Biochemist: What surface does this minibinder cover on its target, a VTC domain-containing protein from Bacteroidota?

Structural biologist: Its two helices lie across a pair of strands and a neighbouring stretch of helix and loop. Structures and binding effects here are all computed, not measured.

Biochemist: The target is: MEKLNNILNQFNPISLKEMDRVKLQNRTDTKFVFEAYLLPIILNDIKDFYAVLEINGKRTNSYQTLYYDTKNLNCYLQHHNGKTNRIKIRFRKYIESDLNYLEIKLKNNKERTIKSRKKIETIETLLSLKSKNFIEDNSFYKSENLFPVLWNKFNRITLTHKTKNERLTIDLNLNFKSYSSNLESNIPHIIIAEVKQEKASVSSDFIQVIKKYHVRKSGMSKYCIGTALLNKDIKSNNFKERILKINKLKNVTRISA

The starting binder is: MTEEFERLVEEGFRIIEALKKSTDPEERERLRAEKEAVRAKLVALPGQSEENRLAAYNAALNQ

Folding the sequences together gives this model.
């Protein structure tokens, strides 16, 4: 953590207000998963291309999330299979600011996305009437068919490119806990990065840098990773290769000089 | 079959966007009724529930 903070302090800072002025339209979202030991190396390679979001003196921010799904995990299966009517329903706490939101993301096969969020008092393990109404206005689901399924915690570094319309998020210190079984998995050995760029753009300095380290695209969201790791009875064949890689990396010992 | 499903999803997206913009209680209630009608049609499509499960299963096998 100290080494990471030292590298982050070498970036130019950007405020939340300044970052909100950089709007991305018609964007492409690309995800990558890589080993945590690469993060300081990659950050050092990109520090001159990107500015880092700083909120209240902090360049790494903490998040707690509770995902909701149906009993048959319809939201997970839709994402797993890449089908239409993909939906994510989650409560998210922005820990340092003590802000809580109910968030709903809808995505169709034509890459049209509707994002909705509502400020709430706390993460709800039992849906309030206000949250039930919000879910039903912003999705096709009946709130009575939705249950809490997965806790997730992580830290996020948010970056914006200095000269291009590109945002980069880097999620680390991932923790997942099943709501029903209380099974828990810490996966500090992997990093999830996401590049958001304009559709017309084919270049990203981050993507060029990580090619040197043989980092490949991943289609898995945090929700899908956590659900697949903690619930062996669900269908995960599309994620099986990635799950095997995540589990293999837990056992990797670095080679000493 | 697939075209009707996609058409209904798009109509639902339009209704949800309209609900996000609306502040008129009567308009909001009308939009909610329209959304429920779209949801009911999605559920009623021939083989939709079983086809959704099969499509999820088949996509999993092919990736």
């Amino acid at each position: 953590m100290e080494k990471l903070n030292n590298i982050l302090n070498q970036f130019n800072p950007i405020s939340l207000k300044e970052m909100d002025r950089v709007k991305l339209q018609n964007r492409t979202d690309t995800k990558f998963v890589f080993e945590a030991y690469l993060l300081p190396i990659i950050l050092n390679d990109i520090k001159d291309f990107y500015a880092v979001l700083e909120i209240n003196g902090k360049r790494t921010n903490s998040y707690q999330t509770l995902y909701y799904d149906t009993k048959n995990l319809n939201c997970y299966l839709q994402h797993h299979n890449g089908k239409t009517n993909r939906i994510k329903i989650r409560f998210r706490k922005y820990i340092e600011s003590d802000l809580n939101y109910l968030e709903i993301k809808l995505k169709n096969n034509k890459e049209r996305t509707i994002k909705s969020r509502k400020k709430i008092e706390t993460i709800e393990t039992l849906l309030s009437l206000k949250s039930k109404n919000f879910i039903e206005d912003n999705s096709f689901y009946k709130s009575e068919n939705l249950f809490p399924v997965l806790w997730n915690k992580f830290n996020r570094i948010t970056l914006t490119h200095k000269t291009k319309n590109e945002r980069l998020t880097i999620d680390l210190n991932l923790n997942f806990k099943s709501y029903s079984s209380n099974l828990e998995s810490n996966i500090p050995h992997i990093i999830i990065a996401e590049v958001k760029q304009e559709k017309a753009s084919v270049s990203s300095d981050f993507i060029q840098v990580i090619k040197k380290y043989h980092v490949r695209k991943s289609g898995m969201s945090k929700y899908c990773i956590g659900t697949a790791l903690l619930n062996k009875d669900i269908k995960s064949n599309n994620f099986k290769e990635r799950i095997l890689k995540i589990n293999k990396l837990k056992n990797v010992t670095r080679i000493s000089a | 079959m697939t075209e009707e499903f996609e058409r209904l999803v798009e109509e639902g997206f339009r209704i949800i966007e309209a609900l996000k913009k609306s502040t008129d209680p009567e308009e909001r209630e009308r939009l909610r009724a329209e959304k429920e009608a779209v949801r009911a049609k999605l559920v009623a499509l021939p083989g939709q529930s079983e086809e959704n499960r099969l499509a999820a299963y088949n996509a999993a096998l092919n990736q």

Each mutant is compared with the template, the best design so far. What does K35E do to the binder?

Structural biologist: It is predicted to be very harmful. K35, on helix 2, hydrogen-bonds to the backbone of target E136 and S139 and rests against D137. With glutamate, no reliable binding arrangement emerges, perhaps because this acidic patch repels it.

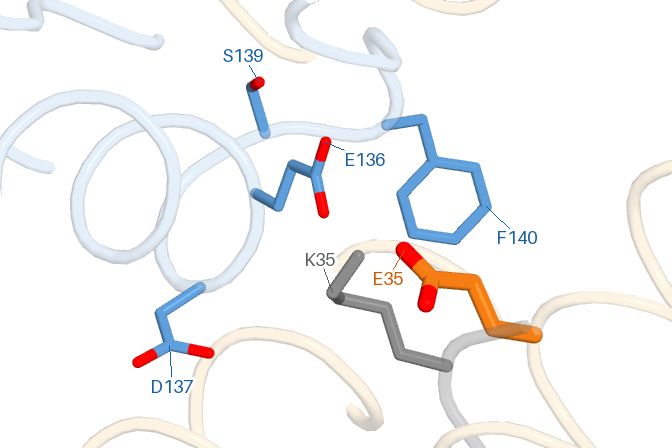
K35E near target E136, D137 and S139, with the old side chain gray, the new orange and target residues blue. Only one of the repeated predictions is pictured each time, with dashes for its possible hydrogen bonds; the text follows the consensus of the predictions, so the two can differ.

Biochemist: And K35Q?

Structural biologist: Also very harmful in the prediction, and the binder's placement is again uncertain. Glutamine is neutral, so avoiding repulsion apparently isn't enough.

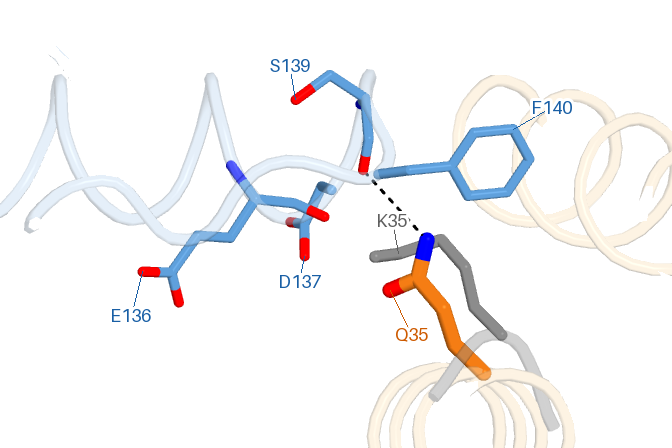
K35Q beside target E136, D137, S139 and F140.

Biochemist: What about K20W/Y57Q?

Structural biologist: The pair is predicted to be harmful. K20, on helix 1, touches target I114 and hydrogen-bonds to the K115 backbone, while loop residue Y57 has no steady partner. The mutant can't be placed with confidence, and neither mutation can be blamed alone.

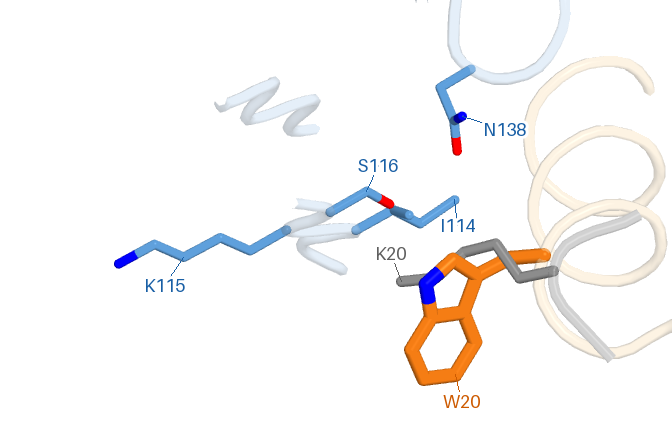
K20W with target I114, K115, S116 and N138.

Biochemist: How does E36M fare?

Structural biologist: It comes out as harmful, with no dependable pose. Methionine cannot keep the salt bridge from helix 2 to target K142, which probably explains the loss.

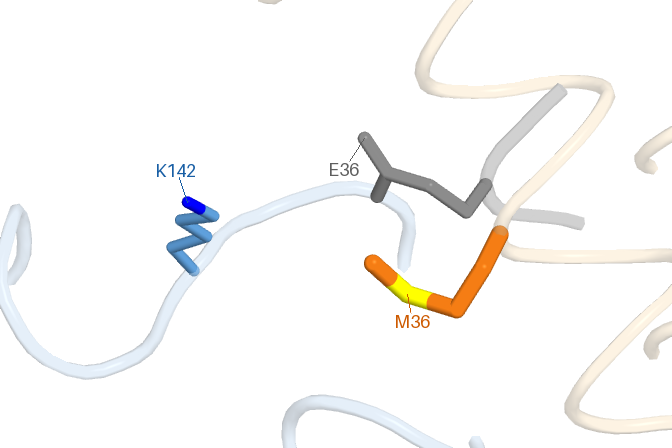
E36M next to target K142.

Biochemist: And V9Y/L54S?

Structural biologist: These are predicted to be helpful and enter the template. V9, on helix 1, only grazes target N85, N108 and F140. Tyrosine lies against those plus L106 and K107, and hydrogen-bonds to the R86 and K107 backbone, seemingly filling spare room. In the loop, S54 bonds to target N72, where leucine had no lasting contact. The binder also shifts, and the credit can't be divided.

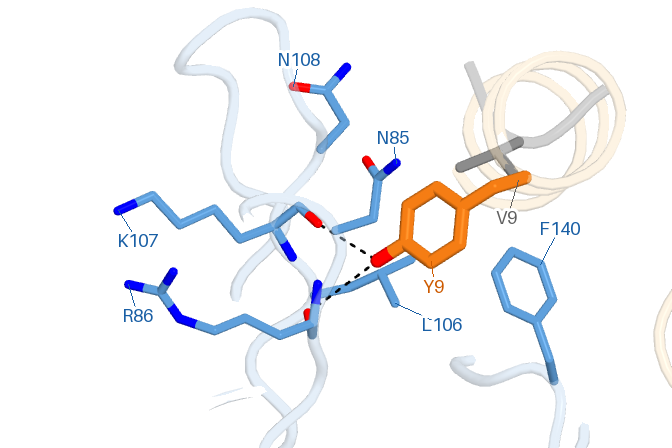
V9Y among target N85, R86, L106, K107, N108 and F140.

Biochemist: What happens with A60G?

Structural biologist: The prediction is helpful, so G60 is kept. Neither residue at this loop position holds a steady target contact, though the binder moves and its Y9 leaves target L106. The contacts don't explain the gain.

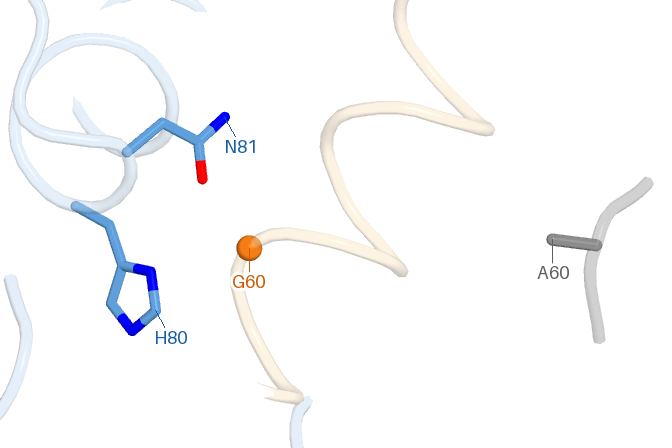
A60G near target H80 and N81, with the old binder laid onto the new pose.

Biochemist: And R53P?

Structural biologist: It is predicted to be very helpful and joins the template. Arginine has no stable partner, whereas proline sits against target F140 and Y141. As the pose adjusts, binder E50 and E51 reach target N145, and N52 meets N74. Proline's ring suits aromatic neighbours and may also stiffen the loop.

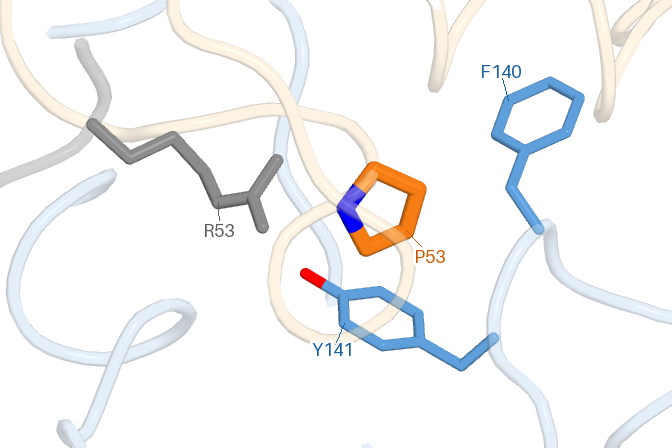
R53P beside target F140 and Y141, with the old binder laid onto the new pose.

Biochemist: What does K35I do?

Structural biologist: A very harmful effect is predicted. Isoleucine touches target F140 but gives up lysine's backbone bonds and its contact with D137. The binder shifts, and its E6 and E10 lose their bonds to target N109 and N108.

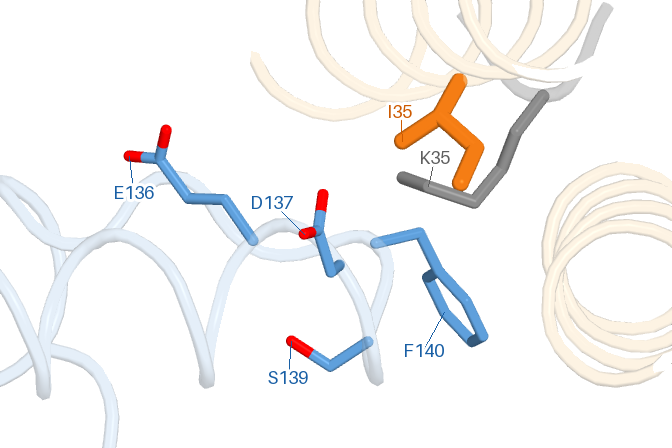
K35I with target E136, D137, S139 and F140.

Biochemist: How about Y9W/Y57F?

Structural biologist: Together they are predicted to be harmful. Tryptophan keeps tyrosine's partners and adds target R86, L106 and a hydrogen bond to N85. F57 bonds through its backbone to target N81, which Y57 only brushes. However, binder E6 loses its bonds to N85 and N109, possibly offsetting those gains. Which mutation is responsible is unclear.

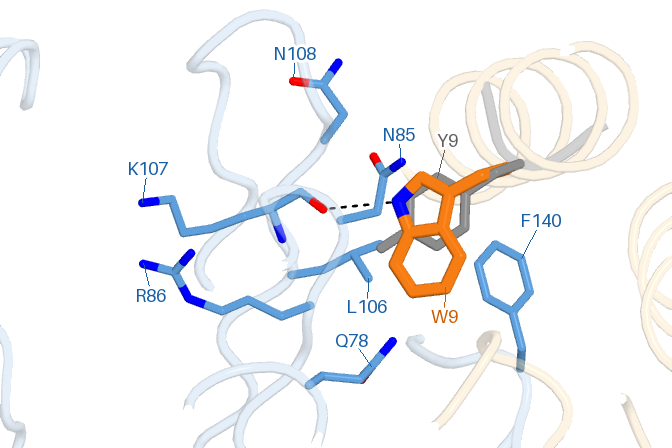
Y9W amid target N85, R86, L106, K107, N108 and F140.

Biochemist: And K35L?

Structural biologist: Harmful by prediction, though less so than isoleucine. Leucine retains target D137 and adds F140, but its hydrocarbon side chain cannot bond to the E136 and S139 backbone.

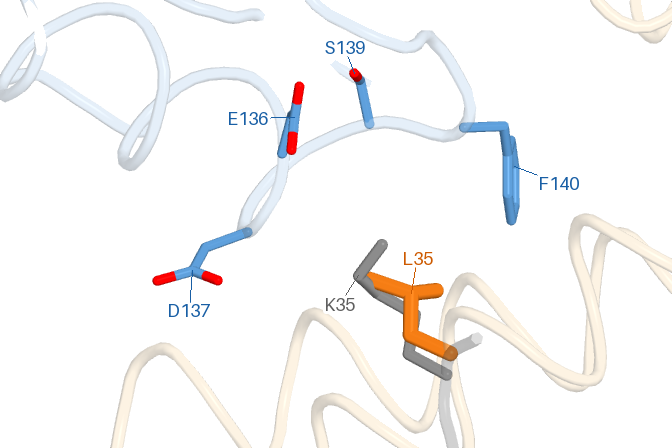
K35L alongside target E136, D137, S139 and F140.

Biochemist: What of P53V?

Structural biologist: Valine is predicted to be very harmful. Contact with target F140 and Y141 disappears, and binder E50, N52 and S54 lose contacts with target N145 or N74. That suggests proline shapes the loop in a way a small hydrophobic residue alone cannot.

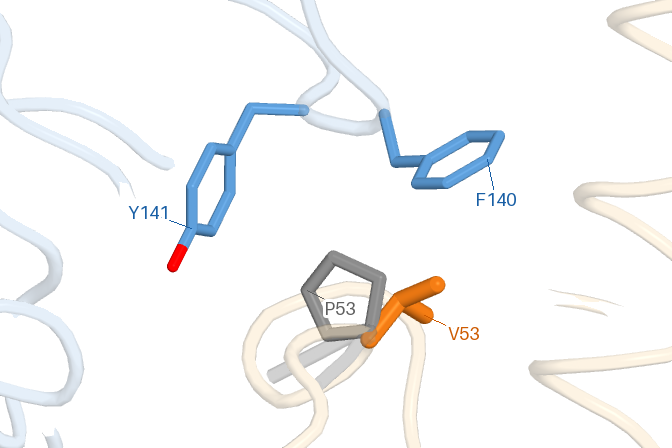
P53V near target F140 and Y141.

Biochemist: And K20E/E36A?

Structural biologist: The computed effect is harmful. E20 merely skims target I114, K115 and S116, without lysine's backbone bond, and A36 forfeits the K142 salt bridge. Either loss could matter, though the second echoes E36M.

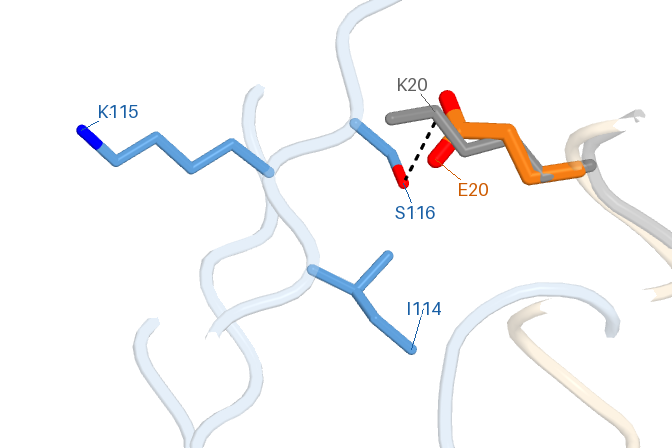
K20E by target I114, K115 and S116.

Biochemist: How does Y9I/A56S do?

Structural biologist: This mutant is predicted to be harmful. Isoleucine keeps target N85 and F140 but loses N108 and the K107 backbone bond. In the template's loop, A56 nestles against target L77 and Q78, its backbone bonding to N74 and N81. Serine has only a faint touch on T84 and N85. Both sites lose contacts, so the cause is unresolved.

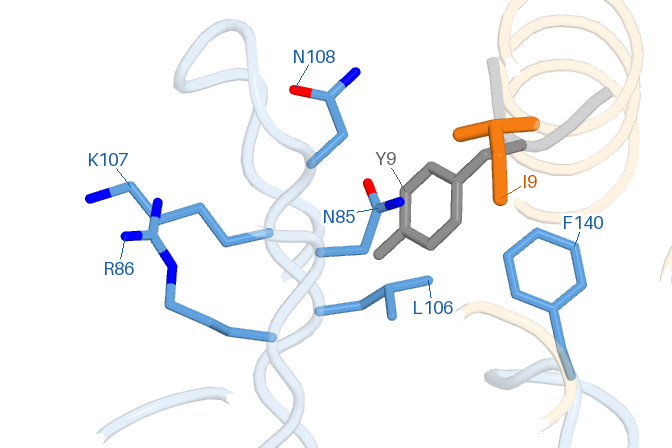
Y9I with target N85, R86, L106, K107, N108 and F140.

Biochemist: And L19M/K35N?

Structural biologist: Very harmful, the prediction says. On helix 1, methionine touches target D137 just as leucine does. N35 preserves the E136 and S139 backbone bonds but loses D137, and the shifted binder's P53 leaves target F140. The other mutants at 35 make lysine's loss the likelier cause, though this pair can't isolate it.

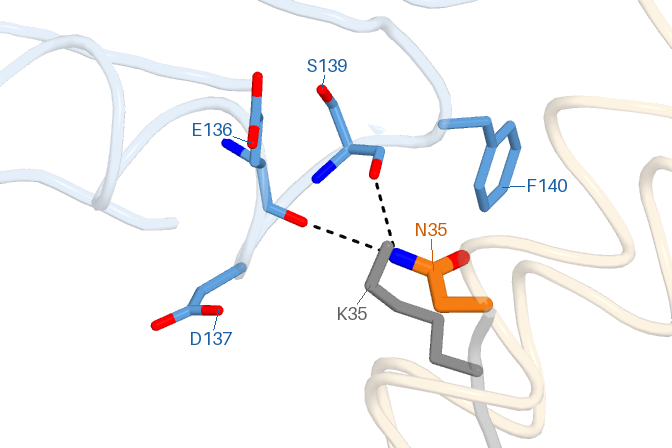
K35N facing target E136, D137, S139 and F140.

Biochemist: What about E10L?

Structural biologist: It is predicted to be harmless but brings no clear gain, so the template stands. On helix 1, a hydrogen bond to target N108 gives way to packing against N108 and K110, and binder R14 no longer sits near the like-charged K110. These changes may roughly cancel.

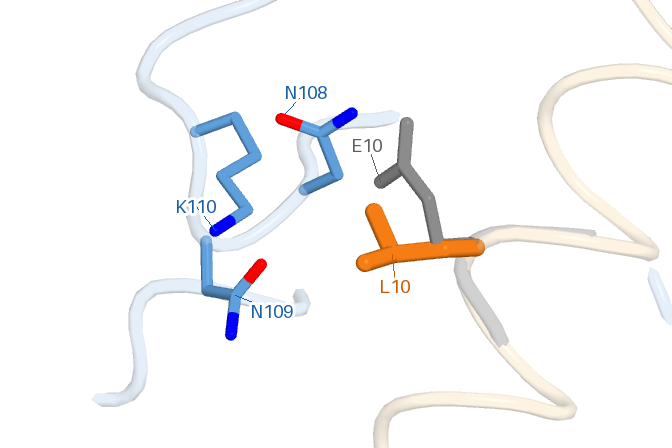
E10L beside target N108, N109 and K110.

Biochemist: Which design is best overall?

Structural biologist: The one carrying V9Y/R53P/L54S/A60G, with a confidently modelled interface and a large predicted improvement over the start: MTEEFERLYEEGFRIIEALKKSTDPEERERLRAEKEAVRAKLVALPGQSEENPSAAYNAGLNQ

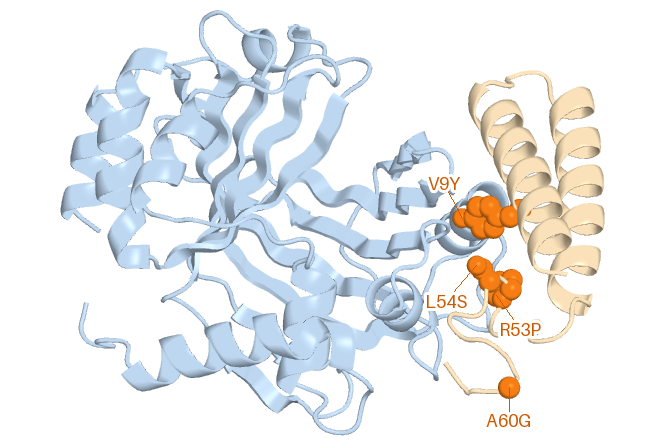
The final complex, with the target pale blue, the binder pale orange and changed side chains as orange spheres.

Biochemist: So what does this target want from a binder?

Structural biologist: On helix 2, the predictions favor lysine at 35, probably because it combines reach, hydrogen bonding and positive charge beside target E136 and D137. They also favor glutamate at 36, opposite target K142. In the loop, they favor proline at 53 against target F140 and Y141, and glycine at 60. Y9 and S54 are supported as a pair, while keeping K20 and A56 rests only on double mutants. Position 10 accepts glutamate or leucine.

Other modelled contacts go untested. Binder F13 and I16 supply hydrophobic packing around target I114, E17 pairs with target R112, and R28 and R32 pair with D137.

The predictions argue against acidic or neutral replacements at 35, removing the acid at 36, and valine at 53.